# Mutating a minibinder against a Frankiaceae regulatory protein

## The starting design

The starting design is a 75-residue minibinder that lays its first strand, the following loop and its first helix against a regulatory protein from Frankiaceae. All structures and binding outcomes here are computed predictions, not laboratory measurements.

Target sequence, which may be one domain of the protein: MRVIPVDVTAFTIMLAMGPAAPVMEQDNRGKESQKANADGELMFQVPIVFGSADGPASVVTVKVAGSAPTVQVGAPVVITGLVGRVWEMGSRHGVSFSAKSIKPASGAGSKG

Starting binder sequence: NPPRFNFDFTISLDEEGMRRVARNVARQVLKREAPEGELRVLSIRLEPLPDGRVRVRLIARHAGRVYEVNLYFKQ

On the binder's first strand, Phe5 rests against target Asp54, Asn6 makes a backbone-to-backbone hydrogen bond with target Gly55, and Phe7 touches target Ile13 and Asp54. In the binder's loop, Phe9, Ile11 and Leu13 gather around target Met17. Phe9 also reaches target Val49 and Val59, while Ile11 meets target Pro47.

The binder's first helix covers a target loop and a target strand. Its Arg20 lies against target Gln72 and Gly74 and hydrogen bonds to the backbone of target Val73, and its Val21 touches target Met17 and Gly74. Binder Asn24 and Gln28 hydrogen bond to the target backbone at Gly74 and Met14, respectively. Farther along, binder Val25 and Val29 meet target Ile13, and binder Arg32 leans on target Thr12.

Each round makes one mutation in the running best, which at first is this design.

## Round 1: p.Gly17Leu

With p.Gly17Leu in the binder's first helix, the design ranks about level with the running best. Glycine has no consistent target contact here, whereas leucine reaches target Val73. Meanwhile, binder Ile11 loses touch with target Pro47, and binder Arg20 with target Gln72. The new hydrophobic contact may be offset by these losses. Glycine stays.

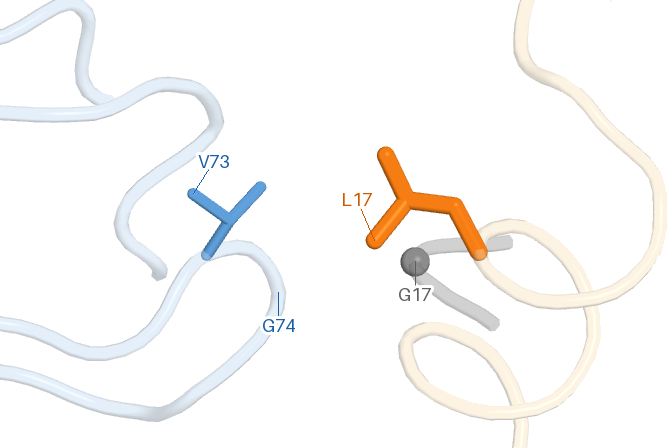
The p.Gly17Leu site with target Val73 and Gly74, showing the old side chain in gray, the new one in orange and target residues in blue. Only one of the repeated predictions is pictured each time, with dashes for its possible hydrogen bonds; the description keeps to bonds found in a majority of the models.

## Round 2: p.Val54Ile

The mutation p.Val54Ile, on the binder's third strand, leaves the modelled interaction essentially unchanged. Neither valine nor isoleucine makes a lasting contact with the target, so the extra carbon has no evident way to contribute to the interface. The mutation is not kept.

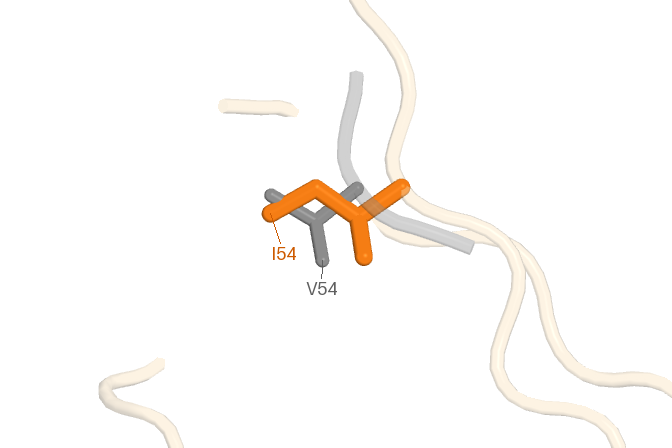
The p.Val54Ile site, with no target residue near enough to be drawn.

## Round 3: p.Glu16Thr

Introducing p.Glu16Thr into the first helix makes little difference to the ranking. A negative side chain gives way to a shorter, neutral one, and neither engages the target steadily. Binder Ile11 again loses its contact with target Pro47, which suggests that this contact counts for little in the starting design. Glutamate is retained.

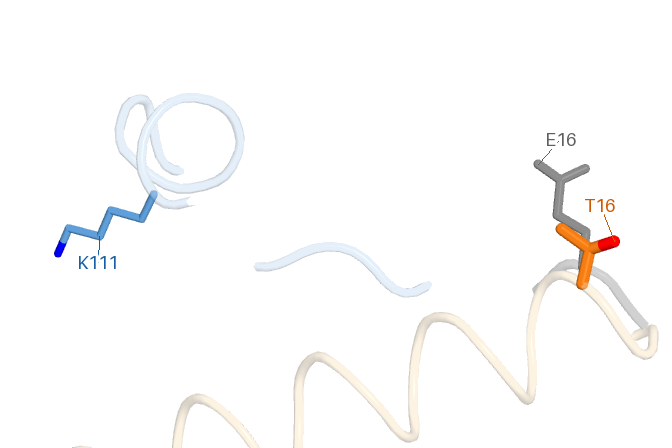
The p.Glu16Thr site with target Lys111.

## Round 4: p.Arg27Glu

The design carrying p.Arg27Glu ranks about the same as the running best. Position 27 belongs to the binder's first helix, but neither arginine nor glutamate has a stable partner on the target. That may be why even a charge reversal is tolerated here. The running best does not change.

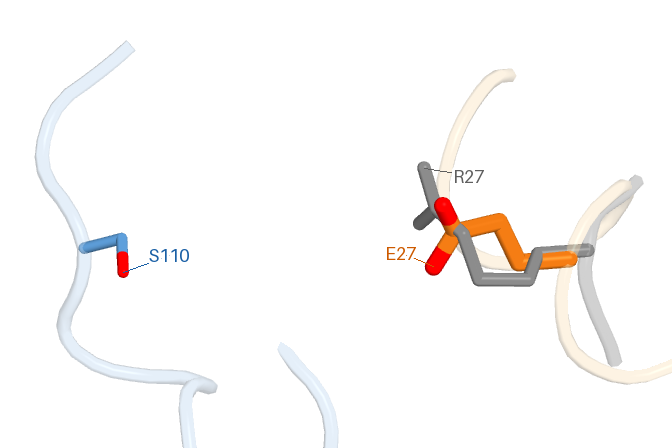
The p.Arg27Glu site with target Ser110.

## Round 5: p.Arg27Asp

At the same position, p.Arg27Asp makes the modelled interaction neither clearly stronger nor weaker. Aspartate is shorter than glutamate and generally less comfortable in a helix, but like the arginine it replaces, it holds no regular contact with the target. Neither acidic residue offers this design an advantage, and arginine stays.

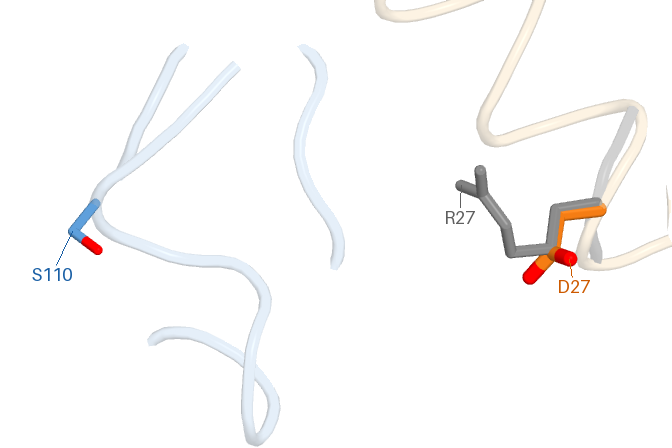
The p.Arg27Asp site with target Ser110.

## Round 6: p.Arg20Met

After p.Arg20Met in the first helix, the ranking holds roughly steady. Methionine keeps the contact with target Gly74, but it no longer touches target Gln72 and cannot reproduce arginine's hydrogen bond to the backbone of target Val73.

Other contacts shift too. Binder Asp8 gains a backbone-to-backbone hydrogen bond with target Ala57, and binder Gln28 meets target Leu15, while binder Ile11 and Leu13 part from target Pro47 and Met17, respectively. Gains and losses plausibly cancel, and the mutation is set aside.

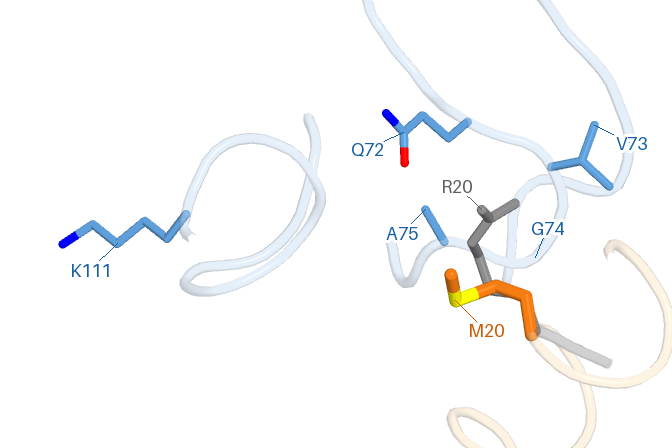
The p.Arg20Met site with target Gln72, Val73, Gly74, Ala75 and Lys111.

## Round 7: p.Phe5Asp

The modelled interaction gets weaker with p.Phe5Asp, on the binder's first strand. Phenylalanine lies against target Asp54, but the mutant cannot be placed reliably on the target, so its contacts are unknown. A reasonable inference is that the mutation removes a useful aromatic surface and brings one negative charge close to another, although this round cannot separate the two effects. Phe5 is kept.

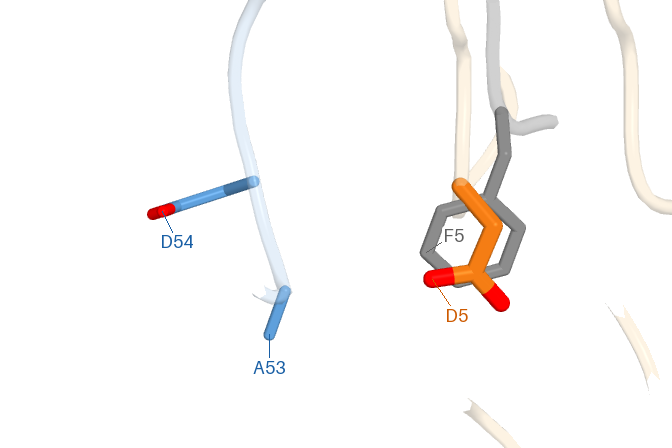
The p.Phe5Asp site with target Ala53 and Asp54.

## Round 8: p.Val21Leu

With p.Val21Leu in the first helix, the design ranks far lower. Valine sits against target Met17 and Gly74, and the prediction gives no dependable arrangement for the leucine variant. Both side chains are hydrophobic, so shape is the likelier cause: leucine reaches farther from the backbone and may not fit where the helix approaches the target. Valine stays.

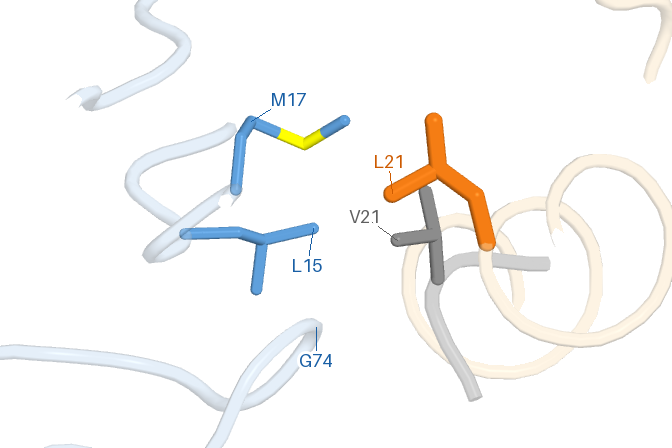
The p.Val21Leu site with target Leu15, Met17 and Gly74.

## Round 9: p.Val29Ile

The modelled interaction gets stronger with p.Val29Ile, farther along the same helix. Valine touches only target Ile13, whereas isoleucine also reaches target Thr12 and Ala53. Isoleucine preserves valine's branching next to the backbone and adds one carbon, so it probably fills spare room between the target's strand and loop without disturbing the existing fit. This design becomes the running best.

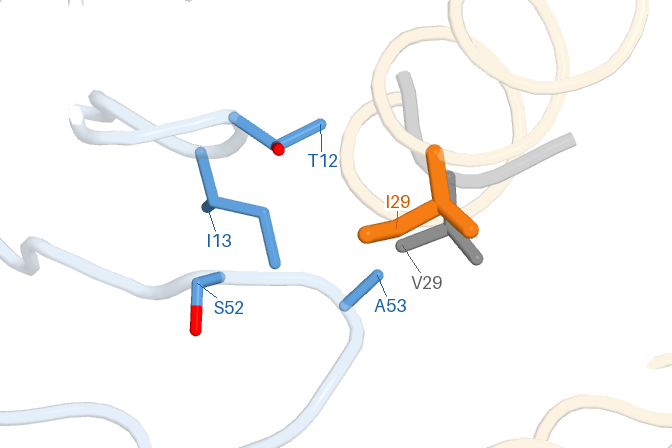
The p.Val29Ile site with target Thr12, Ile13, Ser52 and Ala53.

## Round 10: p.Arg27Glu

Made in the design that carries Ile29, p.Arg27Glu ranks lower than the running best. Neither side chain at binder position 27 has a persistent target contact, so the contacts do not explain why a mutation that is neutral in round 4 has a cost here. The running best keeps Arg27.

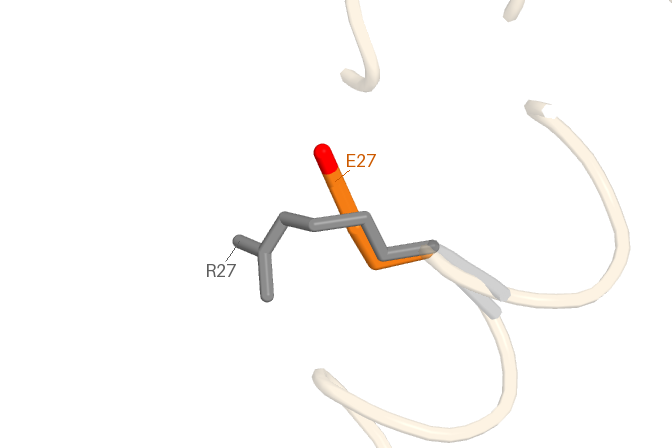
The p.Arg27Glu site, with no target residue close enough to appear.

## Round 11: p.Ile11Trp

In the binder's loop, p.Ile11Trp makes the modelled interaction much stronger. In the running best, isoleucine touches target Met17 and Val59. Tryptophan keeps both contacts, extends to target Pro47 and forms a hydrogen bond to the backbone of target Met17.

Its broad indole ring suits a nonpolar patch of methionine, proline and valine, and the ring NH provides a hydrogen bond donor that isoleucine's side chain lacks. Both features probably contribute. The mutation joins p.Val29Ile in the new running best.

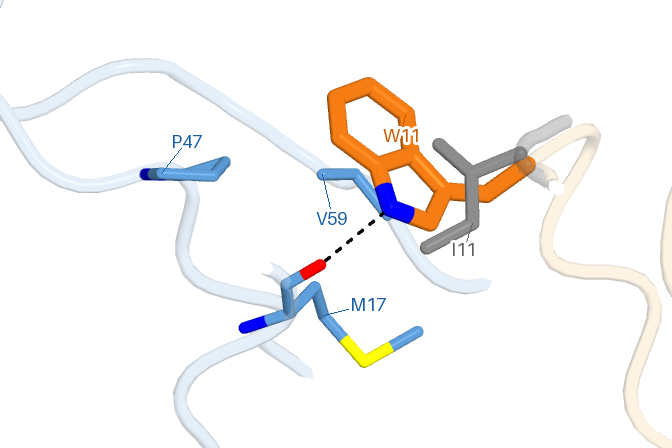
The p.Ile11Trp site with target Met17, Pro47 and Val59.

## Round 12: p.Trp11Leu

Changing that residue again, by p.Trp11Leu, sends the design far lower in the ranking. Leucine still touches target Met17 and Val59, but the contact with target Pro47 and the backbone hydrogen bond are gone. Its contacts match those of isoleucine in the previous round, which supports the inference that a medium-sized hydrophobic side chain uses only part of this site. Trp11 remains.

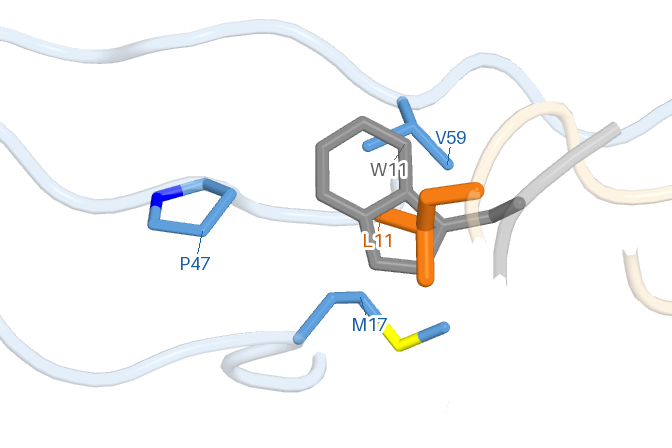
The p.Trp11Leu site with target Met17, Pro47 and Val59.

## Round 13: p.Arg27Glu

With binder Trp11 and Ile29 both present, p.Arg27Glu has no appreciable effect on the modelled interaction. Once more, neither arginine nor glutamate settles against the target. Across three backgrounds, this charge reversal is neutral twice and unfavorable once, and it is not carried forward.

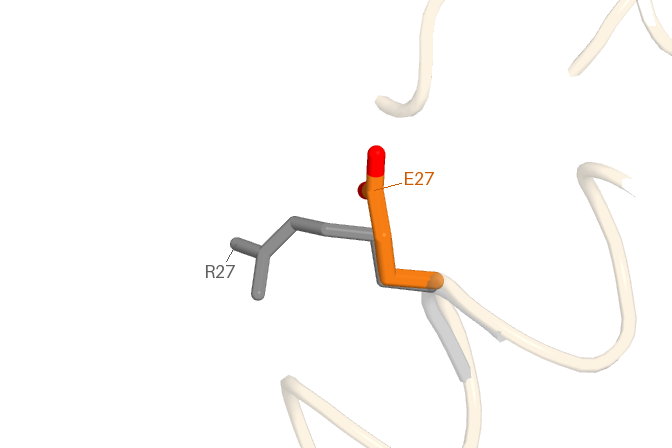
The p.Arg27Glu site, with no target residue within drawing range.

## Round 14: p.Phe7Val

A much weaker modelled interaction follows p.Phe7Val, on the binder's first strand. Phenylalanine spans target Ile13, Ala53 and Asp54, while the smaller valine reaches only Ile13.

New backbone hydrogen bonds appear nearby, from binder Asn6 to target Asp54 and from binder Asp8 to target Gly55 and Ala57, yet they do not rescue the design. The ring's bridge between the target's strand and loop seems to matter more than the additional backbone pairing. Phe7 is retained.

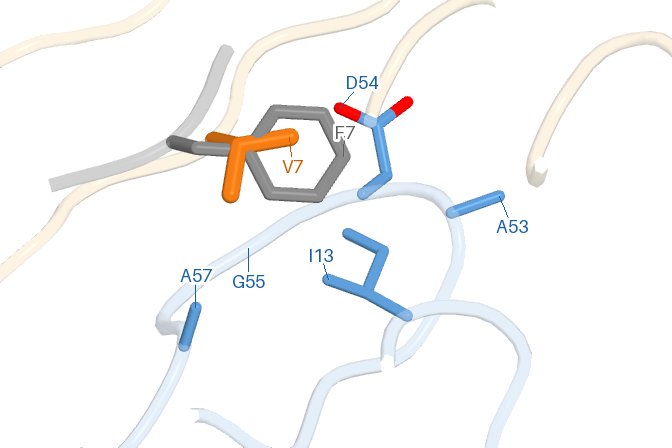
The p.Phe7Val site with target Ile13, Ala53, Asp54, Gly55 and Ala57.

## Round 15: p.Asn1Ser

The ranking is practically unaltered by p.Asn1Ser, at the binder's amino terminus. One small polar residue replaces another, and neither maintains contact with the target, which is consistent with the neutral result. The running best stands.

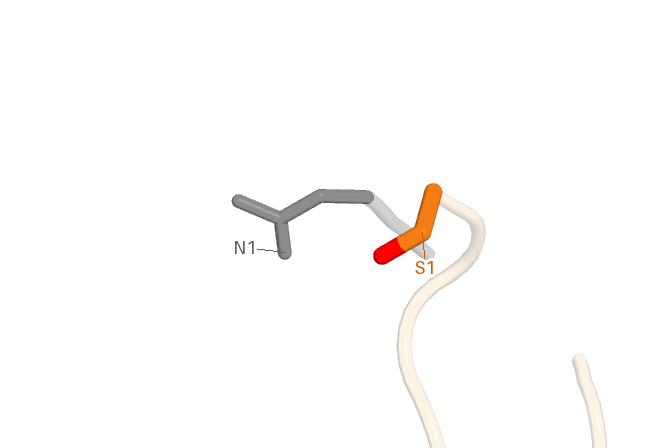
The p.Asn1Ser site, with no target residue near enough to be shown.

## Round 16: p.Gly17Leu

Applied to the design with Trp11 and Ile29, p.Gly17Leu ranks far below the running best. As in round 1, leucine touches target Val73 where glycine has no regular partner. Binder Asn6 also gains a backbone hydrogen bond to target Asp54.

These added contacts do not account for the drop. One possibility is that the interface now has less freedom to adjust around a bulky residue at binder position 17. Glycine is kept.

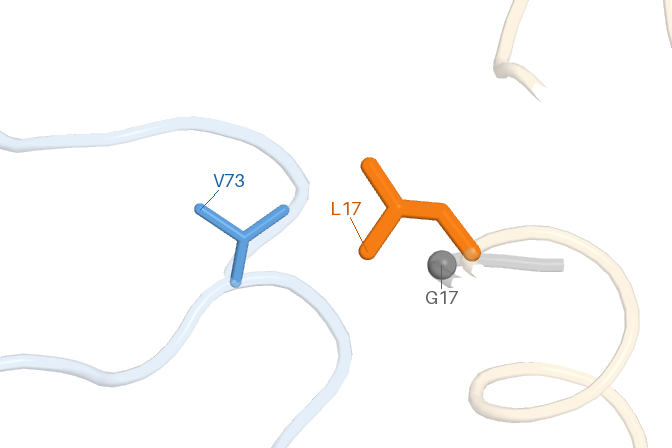
The p.Gly17Leu site with target Val73.

## The design with p.Ile11Trp and p.Val29Ile

The best design overall is the one from round 11, carrying p.Ile11Trp and p.Val29Ile. It ranks far higher than the starting design, and its interface is predicted with confidence.

Final binder sequence: NPPRFNFDFTWSLDEEGMRRVARNVARQILKREAPEGELRVLSIRLEPLPDGRVRVRLIARHAGRVYEVNLYFKQ

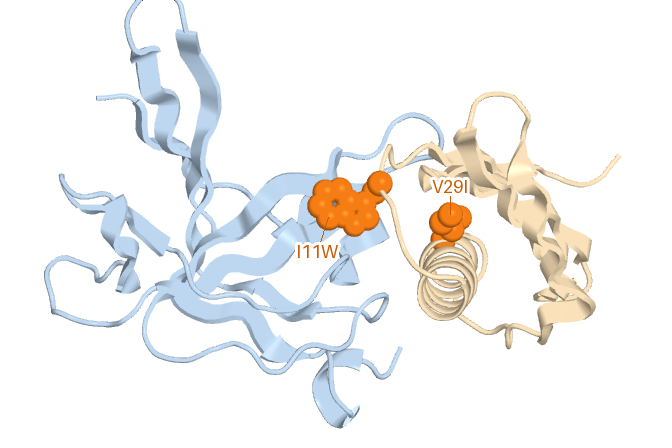
The whole final complex, with the target in pale blue, the binder in pale orange and the side chains introduced by p.Ile11Trp and p.Val29Ile as orange spheres.

## What this target wants from a binder

The predictions favor aromatic side chains on the binder's first strand and loop. Tryptophan at position 11 gives the largest gain, covering target Met17, Pro47 and Val59 while hydrogen bonding to the Met17 backbone. Phenylalanine is preferred to valine at position 7, across target Ile13, Ala53 and Asp54, and to aspartate at position 5, beside target Asp54.

On the binder's helix, they favor hydrophobic residues of closely matched size: valine at 21 and isoleucine at 29. In the final model Ile29 steadily touches only target Ile13, so its wider reach in round 9 is a tentative explanation for its benefit. Binder Arg20, Asn24, Gln28 and Arg32 supply hydrogen bonds, mostly to the target backbone, although methionine does about as well at position 20 in the starting design. The other three are untested, as are binder Asn6, which pairs with target Gly55, and the nonpolar contacts from binder Phe9, Leu13 and Val25.

The predictions argue against shrinking binder position 7 or 11 to an aliphatic residue, placing aspartate at 5, or lengthening 21 to leucine. They also favor leaving binder Gly17 and Arg27 alone, since leucine at 17 and glutamate at 27 are tolerated in one background and unfavorable in another.